An arginine at the end of a helix stands out in this site, where the starting nanobody meets it with residues from each of its CDR loops. The target is the Leptospira UPF0102 protein EHO61_08375, and the site spans that helix and a neighbouring strand.

Target sequence: MNRSRENRAKGILGEEVVASFLIREGHTVLARNFRIRIGEADIIARKGEQLFFIEVKHWSSVGFSHPLEVFSAGKRRKMRAVAEAYLNRNVSLKGCSVSFCLAFLNEKRELNFYRNLF

Starting nanobody: QVQLQESGGGLVAAGGSLRLSCAASGNVSSILIMGWYRQAPGKERELVASIFLTGGTSYADSVKGRFTISRDNAKNTVYLAMASLKPEDTAVYYCAADALLRVTSPNFYKLGQDYWGQGTQVTVSS

The arginine is target Arg24. Numbering runs sequentially along each chain, without an antibody scheme. All structures here are predictions, and the binding outcomes are computed from them rather than measured. Each variant mutates the incumbent, the best design so far.

## Variant 1: F52G and T54Q

In CDR2, Phe52 rests against target Leu13 and Glu16, while Thr54 hydrogen-bonds to Glu16 and touches Ala19 and Ile23. Carrying F52G and T54Q, the binder is predicted to bind worse than the incumbent.

No reliable pose emerges, so the new contacts are unknown. Losing the aromatic ring or lengthening residue 54 could each be responsible.

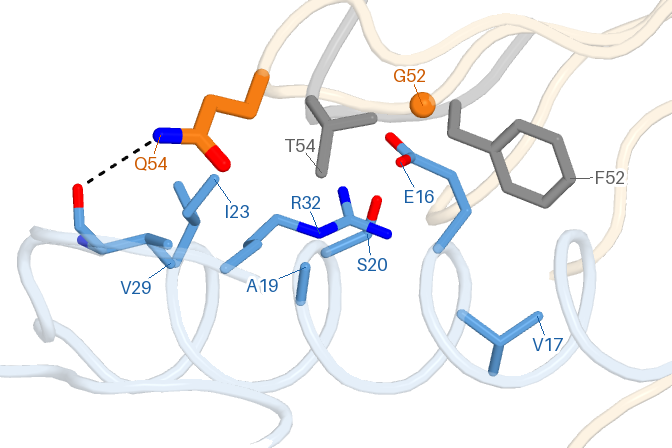
F52G and T54Q near target Glu16, Ala19 and Ile23, with old side chains gray, new ones orange and target residues blue. Only one of the repeated predictions is pictured each time, with dashes for its possible hydrogen bonds; only those that persist from model to model count as bonds in the text.

## Variant 2: L32I

Leu32 in CDR1 lies against target Ser20, Phe21 and Arg24. Per the model, L32I probably does not alter affinity.

Ile32 keeps only the Ser20 contact, which suggests that the others are dispensable at this position. The starting design remains the incumbent.

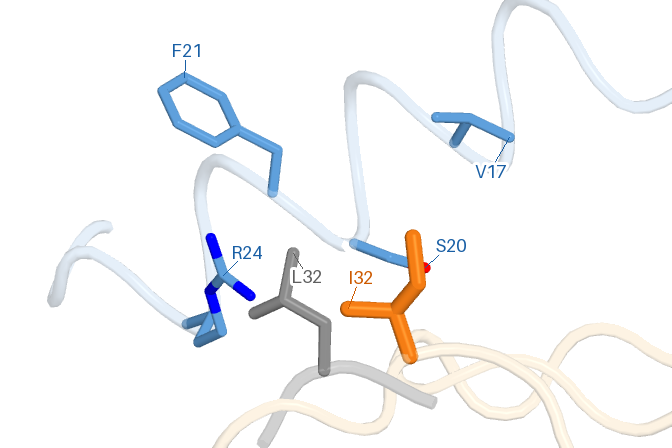
L32I beside target Val17, Ser20, Phe21 and Arg24.

## Variant 3: F52W and F108S

Phe52 covers target Leu13 and Glu16, and Phe108 in CDR3 leans on target Asn112. When it comes to F52W with F108S, predicted binding gets worse.

Trp52 trades Leu13 for Val17, Ser108 hydrogen-bonds to Asn112, and binder Leu53 loses its backbone hydrogen bond to target Ser20. The larger ring may displace CDR2, though this pair cannot separate the two effects.

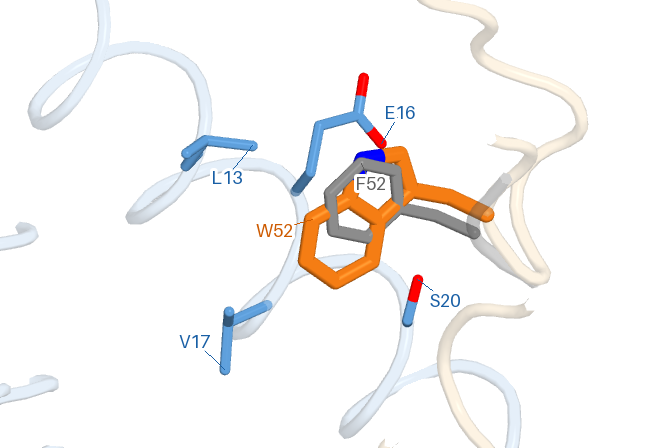
F52W against target Leu13, Glu16, Val17 and Ser20.

## Variant 4: L53Q and N107S

Leu53 in CDR2 sits on target Ser20 and Arg24, with a backbone hydrogen bond to Ser20. Asn107 in CDR3 pairs its backbone with that of target Phe113. After L53Q and N107S, the binder is expected to hold on far more loosely than the incumbent.

The pose is too uncertain to read. Glutamine may be too polar to replace the leucine's packing, but N107S could also contribute.

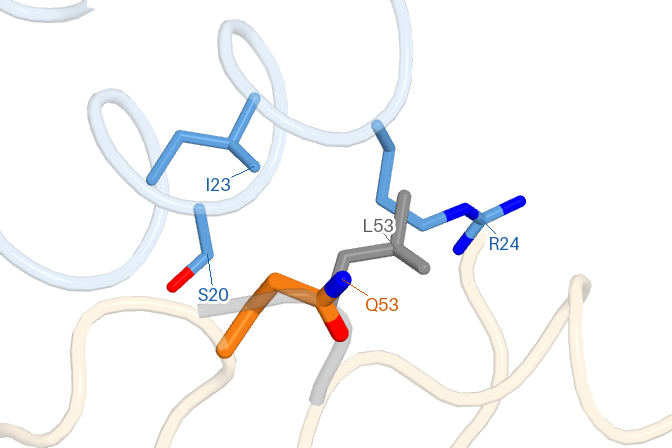
L53Q near target Ser20, Ile23 and Arg24.

## Variant 5: S30G and T54S

Ser30 in CDR1 makes a backbone hydrogen bond to target Arg24. Thr54 bonds to target Glu16 and touches Ala19 and Ile23. For the variant with S30G and T54S, predicted affinity is higher than the incumbent's.

Gly30 only grazes Arg24. Ser54 keeps Glu16 and Ala19, gives up Ile23 and adds a backbone hydrogen bond to Ser20, while binder Asn107 gains packing on target Phe113. Dropping a methyl group may let CDR2 settle against the helix, although glycine's flexibility could matter too. Both mutations pass into the new incumbent.

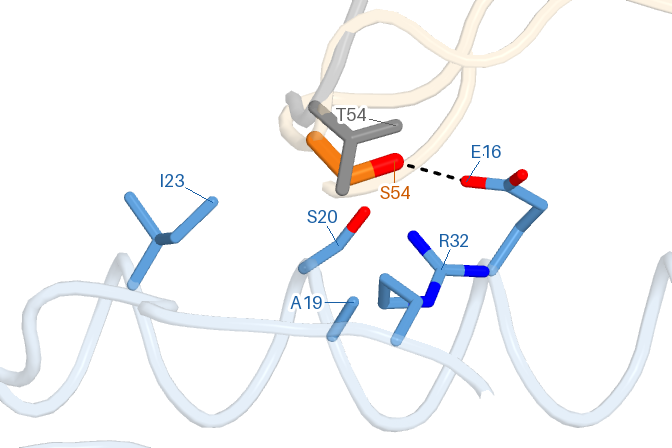
T54S among target Glu16, Ala19, Ser20 and Ile23.

## Variant 6: F108L

Phe108 rests on Asn112 of the target strand. Carrying F108L, the binder is predicted to bind like the incumbent.

Leu108 merely brushes target Glu110, Leu111 and Asn112, and binder Asn107 loses its packing on Phe113. The aromatic ring apparently contributes little. The mutation is not kept.

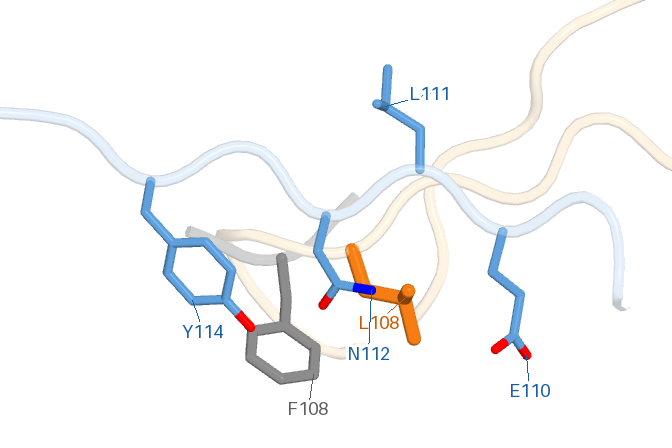
F108L beside target Glu110, Leu111 and Asn112.

## Variant 7: L53Y

Leu53 now lies against target Ser20, Ile23 and Arg24, its backbone still bonded to Ser20. Per the model, L53Y probably lowers affinity.

Tyr53 has the same partners and binder Ser54 gains packing on Ser20, but the pose shifts. The contacts alone do not explain the decline; perhaps the ring fits only by moving the binder.

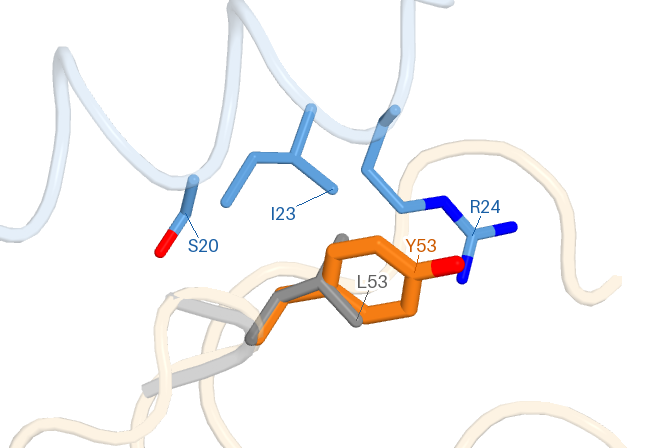
L53Y against target Ser20, Ile23 and Arg24.

## Variant 8: L32Y

Leu32 contacts Ser20, Phe21 and Arg24 on the target helix. With L32Y, modelled binding gets far worse.

Tyr32 leaves those partners, touching target Val17 and hydrogen-bonding to Arg109 in a shifted pose. The likely problem is bulk, for which a new hydrogen bond does not compensate.

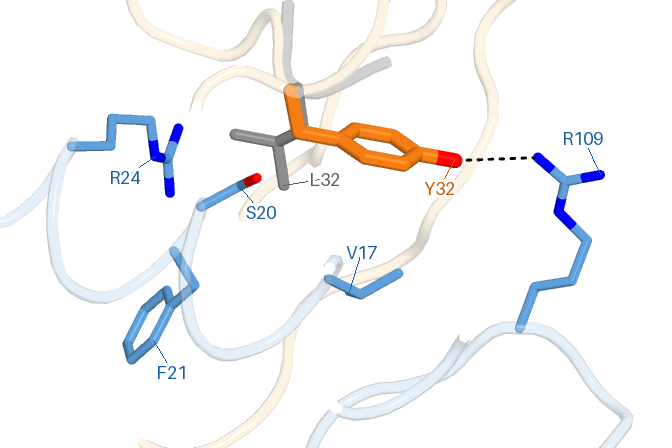
L32Y with target Val17, Ser20, Phe21, Arg24 and Arg109.

## Variant 9: D98T and F108S

Asp98 in CDR3 forms a salt bridge with target Arg109, and Phe108 lies on target Asn112. After D98T and F108S, the binder is expected to hold on about as tightly as the incumbent.

Thr98 hardly reaches Arg109, Ser108 hydrogen-bonds to Asn112, and binder Asn107 loses its packing on Phe113. Unless the effects cancel, neither the salt bridge nor the ring is essential. That makes F52W the likelier cause of the loss in variant 3. The incumbent stays.

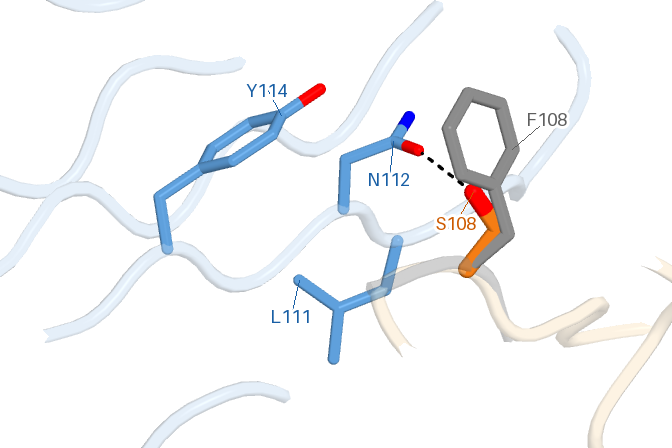
F108S beside target Leu111, Asn112 and Tyr114.

## Variant 10: L32I

L32I returns, now alongside Gly30 and Ser54, replacing a leucine that touches target Ser20, Phe21 and Arg24. This variant's predicted affinity is higher than the incumbent's.

Ile32 packs against Val17 as well as Ser20, a contact absent in variant 2. The earlier mutations may position the loops so that its branched hydrophobic side chain reaches the valine. A neutral mutation can thus become useful in another background, and L32I joins the incumbent.

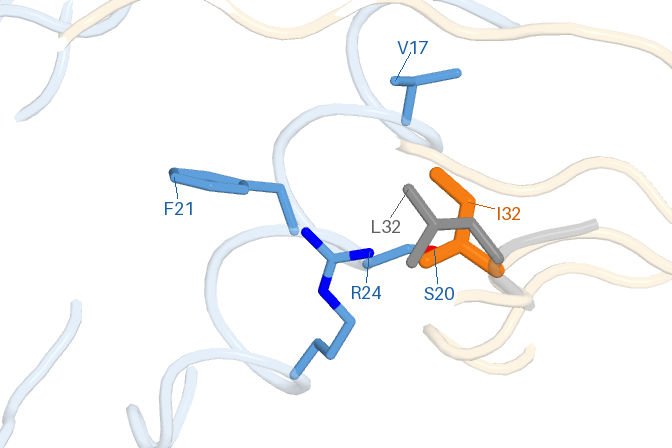
L32I among target Val17, Ser20, Phe21 and Arg24.

## Variant 11: L100I

Leu100 in CDR3 bridges target Phe21 on the helix and target Leu111 on the strand, and its backbone bonds to Arg24. Carrying L100I, the binder is predicted to bind worse than the incumbent.

Ile100 touches Phe21 and Arg24 but loses the strand contact and the hydrogen bond. In CDR1, Gly30 loses the backbone bond to Arg24 that it makes in the incumbent, and Ile32 exchanges Val17 for Arg24. Branching nearer the backbone probably shortens the reach of residue 100 and disturbs the adjacent loop.

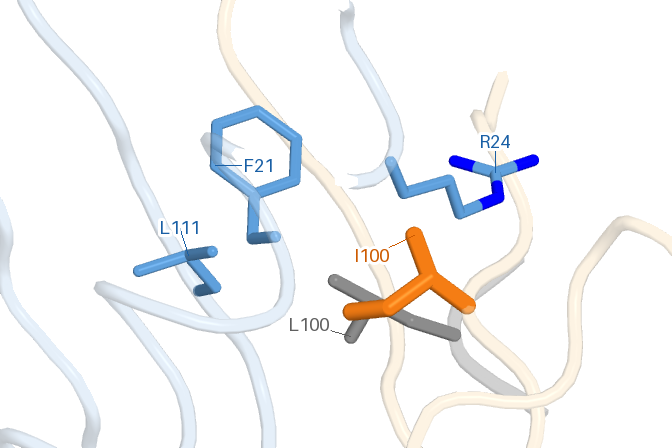
L100I near target Phe21, Arg24 and Leu111.

## Variant 12: I32Y and N107W

Ile32 sits on target Val17 and Ser20. Asn107 pairs with the backbone of target Phe113 and touches Tyr114. Per the model, I32Y with N107W probably lowers affinity sharply.

The pose shifts, and Tyr32 retains only Val17. Trp107 keeps the backbone pairing and lies against Phe113 and Arg115. Binder Arg102 and Tyr109 gain polar contacts with target Glu25, and Ser29 replaces Gly30 in bonding to Arg24. Given variant 8, the tyrosine could account for the loss, leaving the tryptophan's effect unknown.

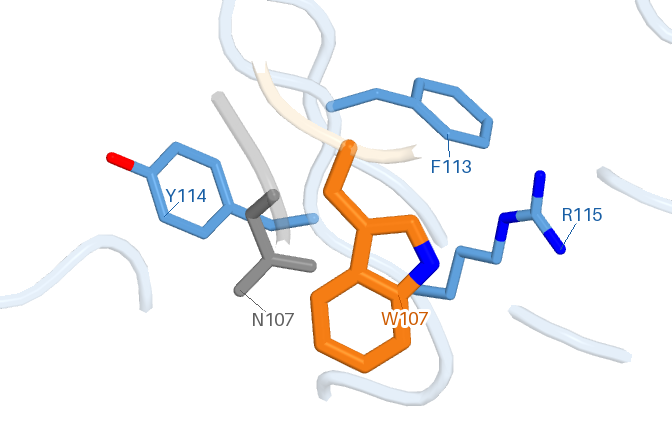
N107W beside target Phe113, Tyr114 and Arg115.

## Variant 13: S54N

Ser54 hydrogen-bonds to target Glu16, touches Ala19 and bonds through its backbone to Ser20. When it comes to S54N, predicted binding gets much worse.

Asn54 keeps all of these contacts, so they do not explain the drop. The larger amide may fit less comfortably than a compact hydroxyl.

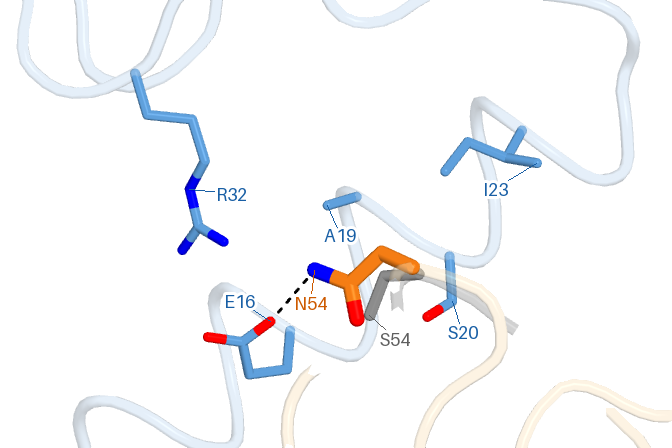
S54N among target Glu16, Ala19 and Ser20.

## Variant 14: S58R

Ser58 in CDR2 has no consistent contact with the target. After S58R, the modelled grip is about as tight as the incumbent's.

Arg58 just skims target Leu13, a hydrophobic residue that offers its charge no partner. The position seems peripheral, and serine stays.

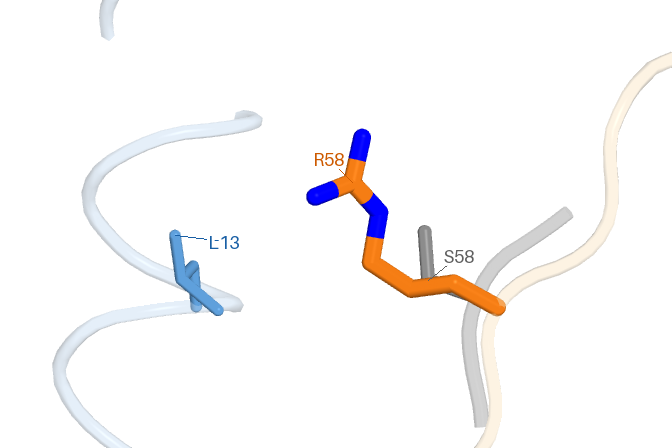
S58R near target Leu13.

## Variant 15: S54V

S54V replaces the serine that bonds to target Glu16 and Ser20 and rests on Ala19. This variant's predicted affinity is far lower than the incumbent's.

Val54 keeps the backbone bond to Ser20 and packs against Glu16, Ala19 and Ile23, while binder Phe52 gains target Val17. The hydrogen bond to Glu16 is gone, however. Valine resembles the original threonine in shape, so the missing hydroxyl is a likely cause: a nonpolar group now faces a carboxylate.

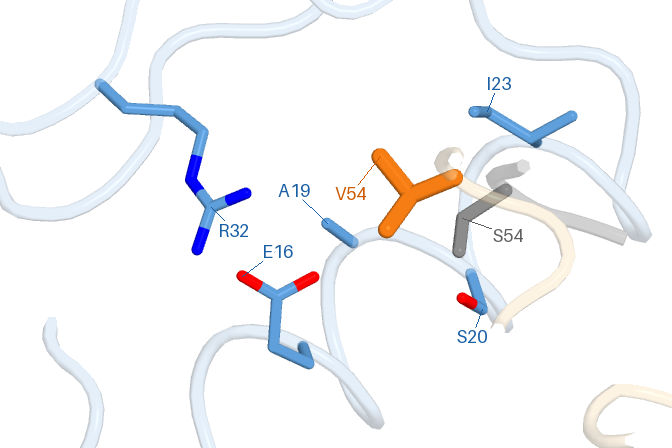
S54V against target Glu16, Ala19, Ser20 and Ile23.

## The final design

The best design overall is variant 10, carrying S30G, L32I and T54S. It is predicted to bind far better than the start, with moderate confidence in the modelled interface.

Final sequence: QVQLQESGGGLVAAGGSLRLSCAASGNVSGIIIMGWYRQAPGKERELVASIFLSGGTSYADSVKGRFTISRDNAKNTVYLAMASLKPEDTAVYYCAADALLRVTSPNFYKLGQDYWGQGTQVTVSS

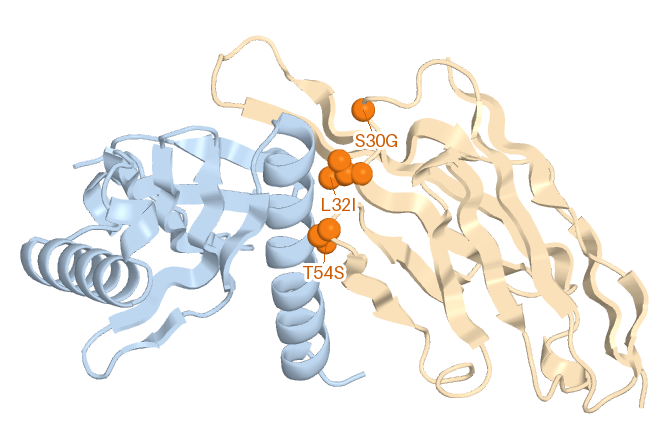
The final complex, with the target pale blue, the binder pale orange and the side chains that differ from the start as orange spheres.

## What this target wants

Along the target helix, the predictions favor compact, closely fitting side chains. Binder position 32 does best with isoleucine against Val17 and Ser20, in the company of Gly30 and Ser54. Position 54 prefers a small hydroxyl facing Glu16. Leucine suits position 53, over Ser20, Ile23 and Arg24, and position 100, between target Phe21 and Leu111. Phenylalanine is the safest choice at 52, though its replacements appear only in pairs of mutations.

Along the strand, binder Asn107, Tyr109 and Leu111 pair backbone to backbone with target Phe113, Leu111 and Arg109, respectively. This pairing looks worth preserving, although no variant tests it directly. Binder positions 58 and 108, and possibly 98, tolerate the changes tried.

The predictions disfavor tyrosine at 32 or 53, isoleucine at 100, and asparagine or valine at 54. They also give little reward for extra contacts that come with a shifted pose or a lost hydrogen bond to the helix.